Engineer: The target is a bacterial acylphosphatase: MTIQNHRLHAFVSGKVQGVFYRASTEEQAKRIGLNGWVRNLTDGRVELVAVGDEDKLKQLLDWCYKGPENASVKDIHAVWDNTSEIYDDFKQRETC

The starting binder is a nanobody, numbered sequentially along its chain: QVQLVESGGGLVQAGGSLRLSCAASGLTISDYLLGWFRQAPGKEREFVAAIGYFGTTNYADSVKGRFTISRDNSKNTQYLQMNSLKPEDTAVYYCAALSWGSLRNPGSYDYWGQGTQVTVSS

Structure prediction before any mutation:
Amino acid sequence: MTIQNHRLHAFVSGKVQGVFYRASTEEQAKRIGLNGWVRNLTDGRVELVAVGDEDKLKQLLDWCYKGPENASVKDIHAVWDNTSEIYDDFKQRETC
Amino acid sequence: QVQLVESGGGLVQAGGSLRLSCAASGLTISDYLLGWFRQAPGKEREFVAAIGYFGTTNYADSVKGRFTISRDNSKNTQYLQMNSLKPEDTAVYYCAALSWGSLRNPGSYDYWGQGTQVTVSS
């Protein structure tokens, strides 16, 4: 028997770098009660992983389509799966 | 069996409005991201609008400010309110449901309606 959480893995495109998207995602994930990480990609996208309750993950994904005030989200590629990995916080990771 | 059935299409003068409905059966729309696409003769199916689980919307630039997508999970139905219609909006409009993938890529969508014709006369 494996204990697994729901996992959202998403790639956000549009005007999403240099507009506080990562910091705002961190804030929203913490407010909702989700753990994971967010980072910029060198191709201009933002990548995130969030782990937790399915309804909370759906709340985060909905927020990600809006983003902070100065962001302009064009699309999100979202993948759902399950994981046994445990995160104890939500934080920004370095650009990859 | 999954069915998405569009209704509300028709002929309208430029500047007019139409409201499209998409009723679902065989699936529970609260589990899906929902979208509308359109296809004019000789053109590829193009993204129009999408709506998230809790009402966050995303629109193609060509319809922003004129079209409004909505969902009513209790009626298992999504809607597209189309205002200030232009002849360029003439197309067959399709509703669709997505479990994962990209909102704007028609290839990501799991289920499609049969389409409803919208014709905007000048």
């Amino acid at each position: 028997m494996t204990i697994q959480n729901h996992r959202l893995h998403a790639f956000v495109s549009g005007k999403v770098q240099g507009v506080f998207y990562r910091a705002s995602t961190e804030e929203q994930a913490k407010r909702i009660g989700l753990n994971g990480w967010v980072r910029n990609l060198t191709d201009g996208r933002v990548e995130l992983v969030a782990v937790g309750d399915e309804d909370k993950l759906k709340q985060l994904l909905d927020w990600c389509y809006k983003g902070p005030e100065n962001a302009s989200v064009k699309d999100i590629h979202a993948v759902w799966d399950n994981t046994s990995e445990i995160y104890d916080d939500f934080k920004q990771r370095e650009t990859c | 069996q999954v069915q998405l059935v569009e209704s509300g299409g028709g002929l309208v003068q430029a500047g007019g409005s139409l409201r499209l409905s998409c009723a679902a059966s065989g699936l529970t729309i609260s589990d899906y991201l929902l979208g509308w696409f359109r296809q004019a003769p000789g053109k590829e199916r193009e993204f129009v609008a999408a709506i998230g689980y809790f009402g966050t919307t995303n629109y193609a630039d060509s319809v922003k400010g004129r079209f409004t997508i909505s969902r009513d999970n209790s009626k298992n139905t999504q809607y597209l309110q189309m205002n200030s219609l232009k002849p360029e909006d003439t197309a067959v409009y399709y509703c669709a449901a997505l479990s994962w993938g990209s909102l704007r890529n028609p290839g990501s969508y799991d289920y499609w309606g049969q389409g409803t014709q919208v014709t905007v006369s000048s």

How does it sit?

Analyst: All structures and outcomes here are computed predictions, plausible but unconfirmed by measurement. The binder's CDR2 meets a target helix, where the backbone of binder residues 53 to 56 hydrogen-bonds to target Asp62. Binder Tyr53 and Phe54 rest against target Lys58, which forms a salt bridge with Asp31 of CDR1. In CDR3, Leu103 lies against target Tyr65, while Trp100 and Arg104 reach Ala78 and Lys74 on a target strand.

Engineer: What do Y53E and S102G do together?

Analyst: The modelled interaction gets much weaker. Binder Tyr53 lies against target Lys58 and Asp62 in the parent, while binder Ser102 only grazes the strand. The new design has no reliable pose. A carboxylate near target Asp62 may be repelled, but neither replacement is isolated.

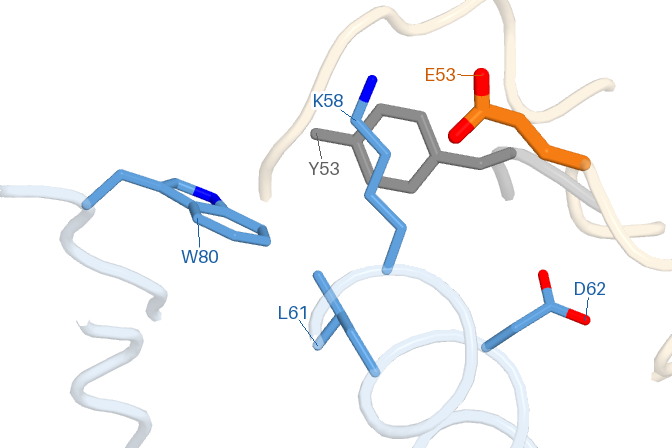
Y53E near target Lys58 and Asp62, with the old side chain gray, the new one orange and target residues blue. Dashes in these pictures mark polar contacts in a single prediction; the discussion ignores those that don't recur across predictions.

Engineer: And W100M with G101F?

Analyst: Predicted affinity is far lower. Both CDR3 positions adjoin target Ala78 in the parent, and the new design cannot be placed with confidence. A ring replacing glycine may crowd the strand, though losing tryptophan could also matter.

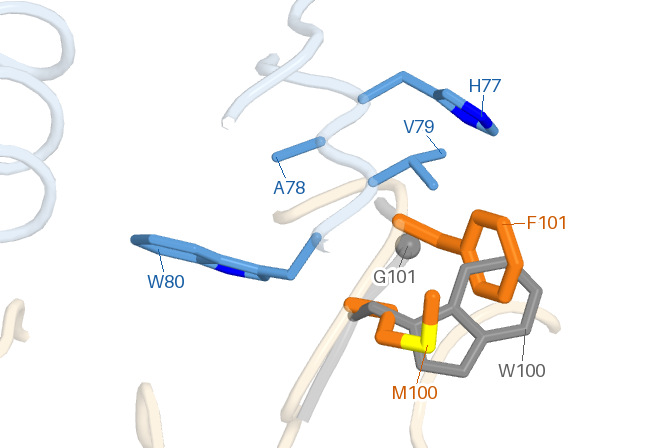
W100M and G101F beside target His77 to Trp80.

Engineer: What about N58I?

Analyst: Predicted affinity is about unchanged, so the parent stays. Isoleucine settles against target Tyr65, which asparagine only brushes, and binder Ser99 gains a backbone hydrogen bond to target Trp80. Binder Thr56 loses its packing against target Lys66, perhaps offsetting those gains.

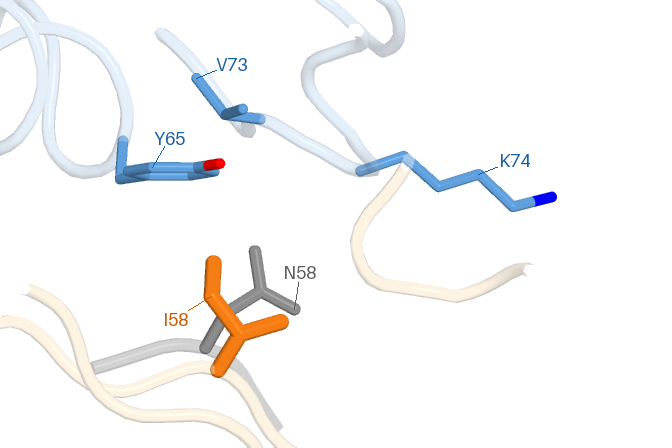
N58I near target Tyr65, Val73 and Lys74.

Engineer: How does Y53R fare?

Analyst: It is strongly disfavored by the calculation. The tyrosine's contacts with target Lys58 and Asp62 give way to an uncertain pose. Designs with either charge here fare badly, suggesting that this spot suits an uncharged ring.

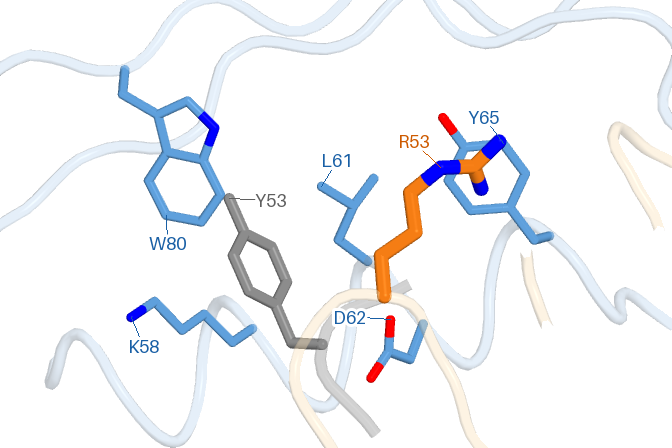
Y53R among target Lys58, Asp62, Tyr65 and Trp80.

Engineer: And L103V?

Analyst: This is a far better predicted binder, and it becomes the parent. Valine keeps leucine's contact with target Tyr65, and its backbone adds a hydrogen bond to target Asp75. The shorter hydrophobic side chain probably lets CDR3 lie closer to the strand.

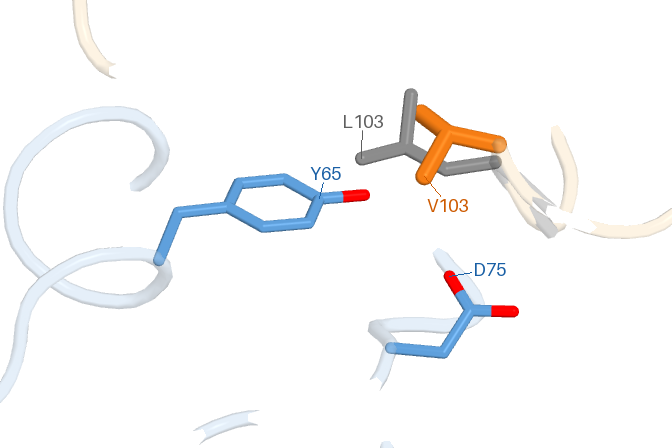
L103V with target Tyr65 and Asp75.

Engineer: What does G101K do?

Analyst: It is predicted to destabilize the complex severely. In the parent, binder Gly101 and target Ala78 hydrogen-bond backbone to backbone; with lysine, no dependable pose emerges. Such a close approach probably leaves little room for a side chain.

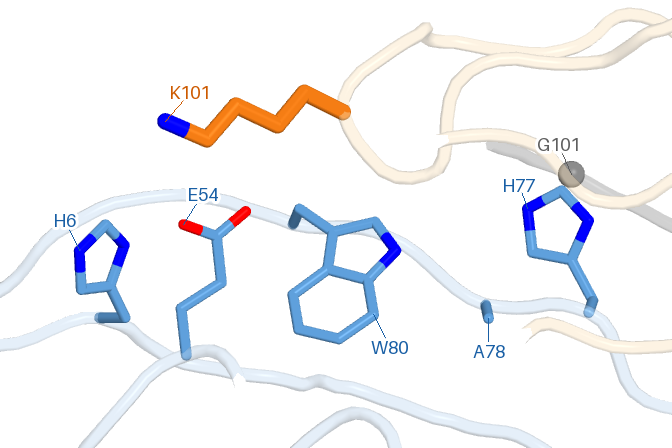
G101K overlaid on the parent's pose, near target His77, Ala78 and Trp80.

Engineer: How about N58D?

Analyst: The modelled interaction gets far weaker. Binder Asn58 hydrogen-bonds to the backbone of target Lys74 in this parent, whereas aspartate hardly reaches it. Binder Thr56 also loses hydrogen bonds to target Asp62. Aspartate lacks the amide's hydrogen-bond donor, a likely cause.

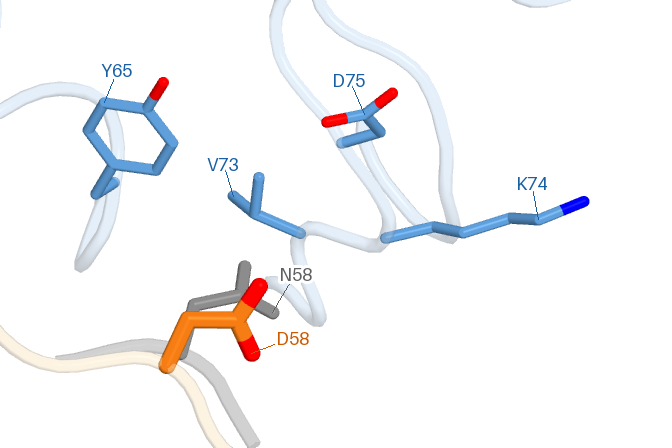
N58D beside target Tyr65, Lys74 and Asp75.

Engineer: And G52R with G101T?

Analyst: The pair makes a much poorer predicted binder. In the parent, binder Gly52 skims target Asp62 and binder Gly101 pairs with the strand; the new placement is uncertain. Crowding at position 101 would again fit, although the arginine may contribute.

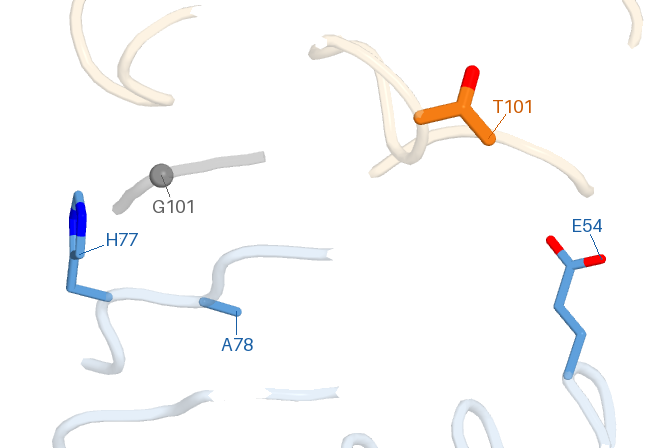
G101T overlaid on the parent's pose, near target Glu54, His77 and Ala78.

Engineer: What happens with S99E?

Analyst: Predicted affinity is much lower. Binder Ser99 makes only glancing contact with target Trp80, yet glutamate leaves the design without a trustworthy pose. The contacts do not explain this.

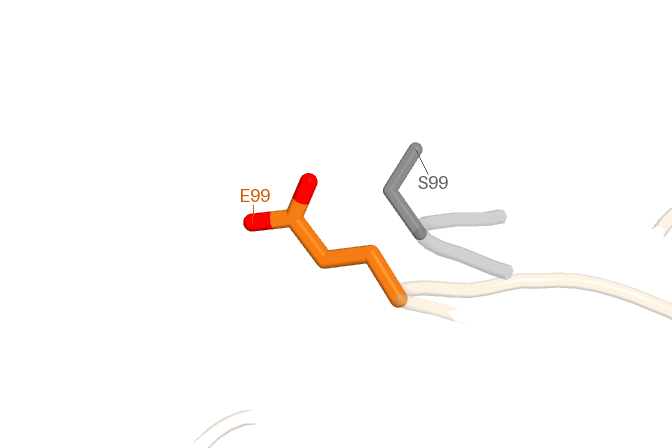
S99E, with no target residue near enough to draw.

Engineer: And W100E?

Analyst: The modelled interaction gets stronger, and the replacement is carried forward. Tryptophan lies against target His77 and Val79 in the parent. Glutamate keeps the Val79 contact and hydrogen-bonds to the backbone of target Trp80, suggesting that this stretch rewards a polar partner over bulk.

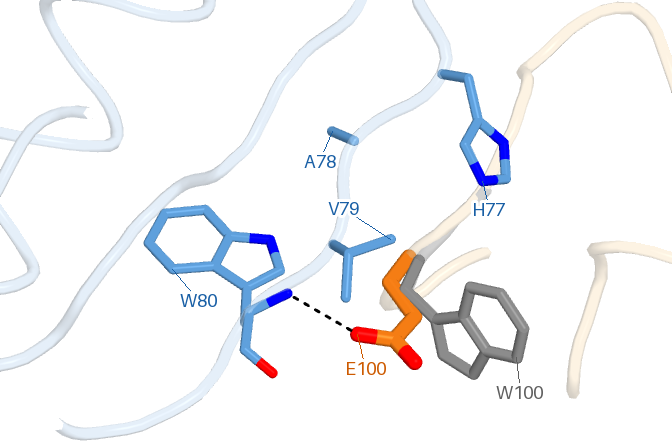
W100E alongside target His77, Val79 and Trp80.

Engineer: What about S30D?

Analyst: The calculation is essentially indifferent, and serine stays. Either residue at this CDR1 position only brushes target Lys58, so the added charge seems too peripheral to matter.

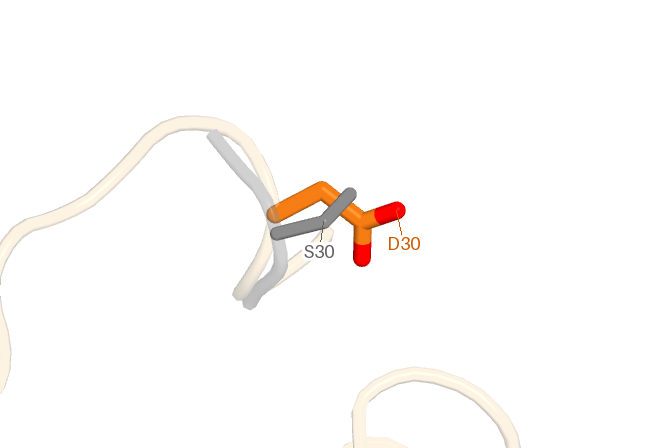
S30D, with no target residue within drawing range.

Engineer: How do G55R and T56P fare together?

Analyst: They are heavily disfavored by the calculation. Binder Arg55 keeps glycine's backbone bond to target Asp62. Proline, however, gives up threonine's hydrogen bonds to Asp62 and its packing against target Asp62, Tyr65 and Lys66. Having neither a hydroxyl nor a backbone NH, it is the likelier cause, though not tested alone.

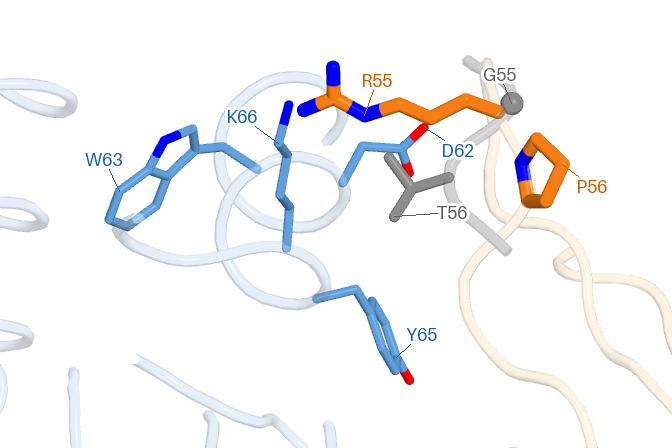
G55R and T56P near target Asp62, Tyr65 and Lys66.

Engineer: And Y53L with F54T?

Analyst: Predicted affinity is sharply lower. The parent's two rings cover target Lys58, with binder Phe54 also against target Gln59 and Asp62. No convincing pose remains, perhaps because smaller side chains cannot cover this helix face.

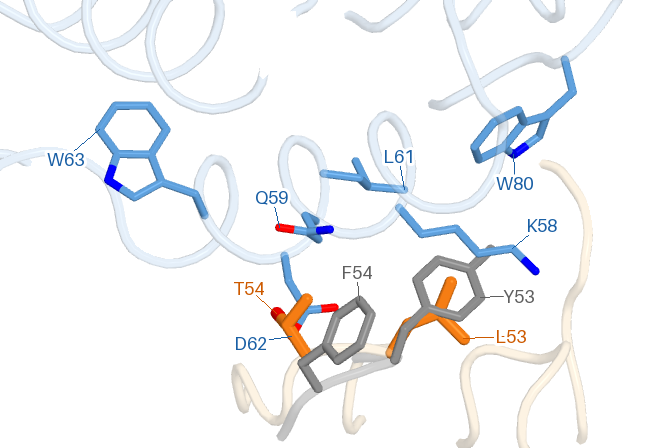
Y53L and F54T overlaid on the parent's pose, near target Lys58, Gln59 and Asp62.

Engineer: What do G52W and S102R do?

Analyst: They are predicted to destabilize the complex. Tryptophan adds packing against target Leu61, Asp62 and Tyr65, and arginine trades serine's hydrogen bond to target His77 for a salt bridge with target Asp75. But binder Asn58 and Val103 lose their bonds to the strand, and Val103 leaves target Tyr65. The added bulk may displace them.

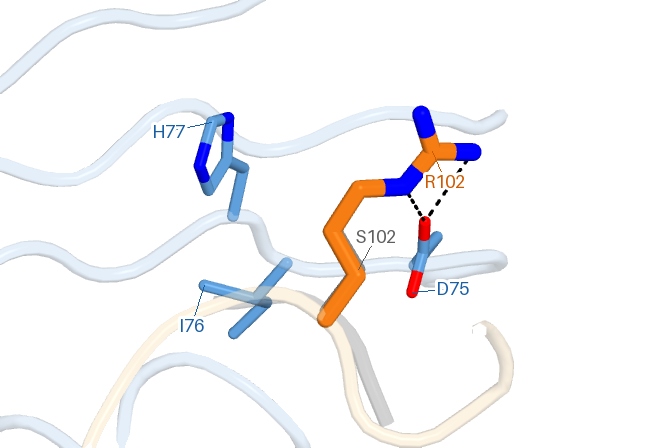
S102R beside target Asp75, Ile76 and His77.

Engineer: And N58R?

Analyst: This is a poorer predicted binder. Arginine bonds to the backbone of target Tyr65 and Val73 instead of Lys74. Binder Ser102 switches from target His77 to Asp75, and binder Val103 loses its backbone bond to that aspartate, so the long side chain may disturb CDR3.

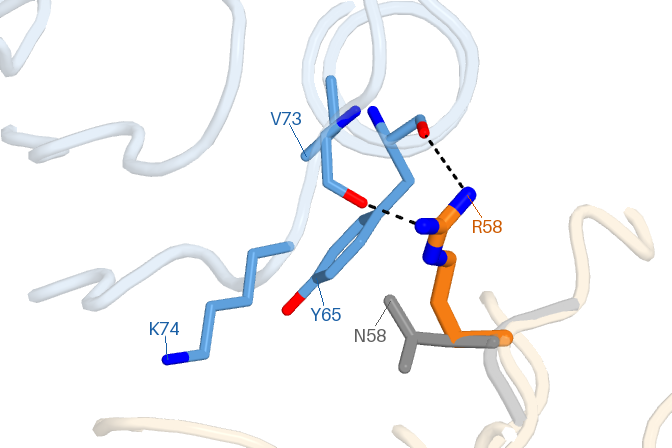
N58R near target Tyr65, Val73 and Lys74.

Engineer: How about D31Y with Y53F?

Analyst: The modelled interaction gets weaker. Binder Phe53 keeps tyrosine's contacts and adds one with target Trp80, but binder Tyr31 cannot replace aspartate's salt bridge to target Lys58. That lost charge pair is a plausible, unisolated cause.

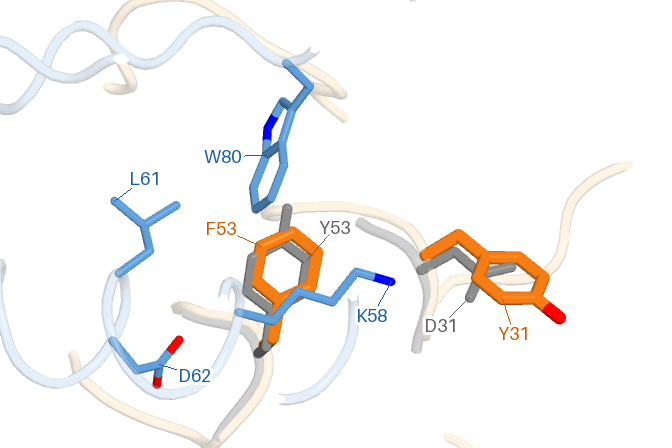
D31Y and Y53F around target Lys58, Asp62 and Trp80.

Engineer: And F54W with V103N?

Analyst: Predicted affinity is far lower. Tryptophan loses phenylalanine's contact with target Lys58. Asparagine hydrogen-bonds to target Tyr65 but drops valine's backbone bond to target Asp75, and binder Asn58 loses its bond to target Lys74. Either replacement could be responsible.

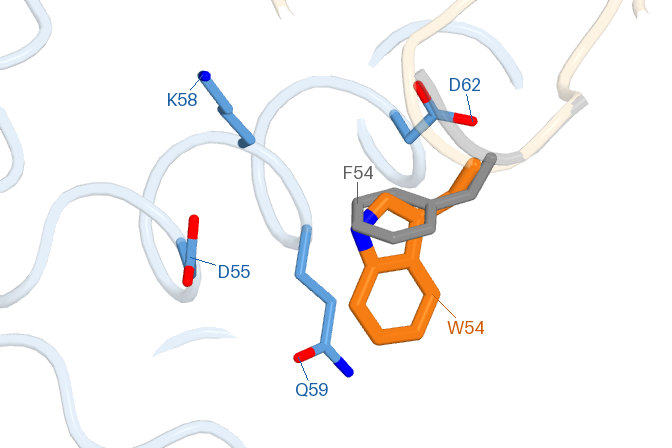
F54W near target Lys58, Gln59 and Asp62.

Engineer: What do G52T and S102L do?

Analyst: They are predicted to stabilize the complex, and both are kept. Where glycine hardly touches, threonine hydrogen-bonds to target Asp62 and nestles against it and Tyr65. Leucine exchanges serine's hydrogen bond for packing along target Asp75, Ile76 and His77. Binder Thr56 loses several contacts with target Asp62, but the combined gains apparently outweigh that.

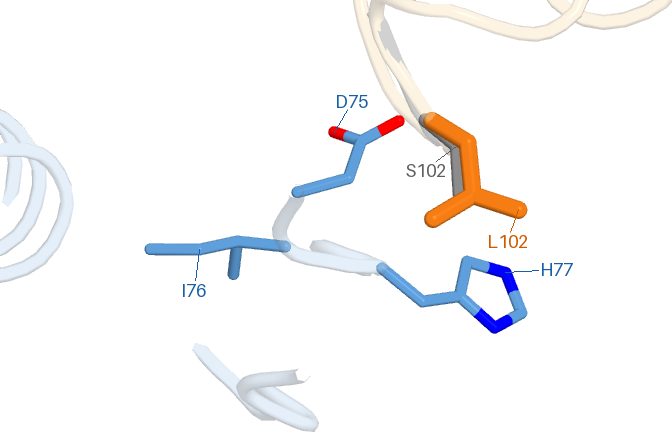
S102L beside target Asp75, Ile76 and His77.

Engineer: Which design is best overall?

Analyst: The one carrying G52T, W100E, S102L and L103V, a far better predicted binder than the start, with a confidently modelled interface: QVQLVESGGGLVQAGGSLRLSCAASGLTISDYLLGWFRQAPGKEREFVAAITYFGTTNYADSVKGRFTISRDNSKNTQYLQMNSLKPEDTAVYYCAALSEGLVRNPGSYDYWGQGTQVTVSS

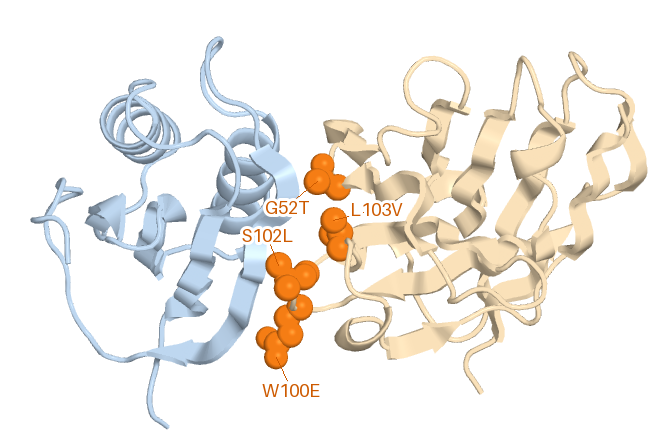
The final complex, target pale blue and binder pale orange, with the replaced side chains as orange spheres.

Engineer: So what does this target want from a binder?

Analyst: On the helix, the predictions favor surrounding target Asp62 with hydrogen bonds from the CDR2 backbone and from small hydroxyl-bearing residues, binder Thr52 and Thr56. They favor meeting target Lys58 with an acid at binder position 31 and the aromatic rings of binder Tyr53 and Phe54.

Along the strand, they favor close backbone contact, with the binder supplying an amide at 58, glutamate at 100, glycine at 101, a hydrophobic leucine at 102 and a compact valine at 103 against target Tyr65. They disfavor designs with a side chain at 101, charge at 53 or 58, glutamate at 99, proline at 56 or a very large residue at 52, though several of these appear only in paired replacements.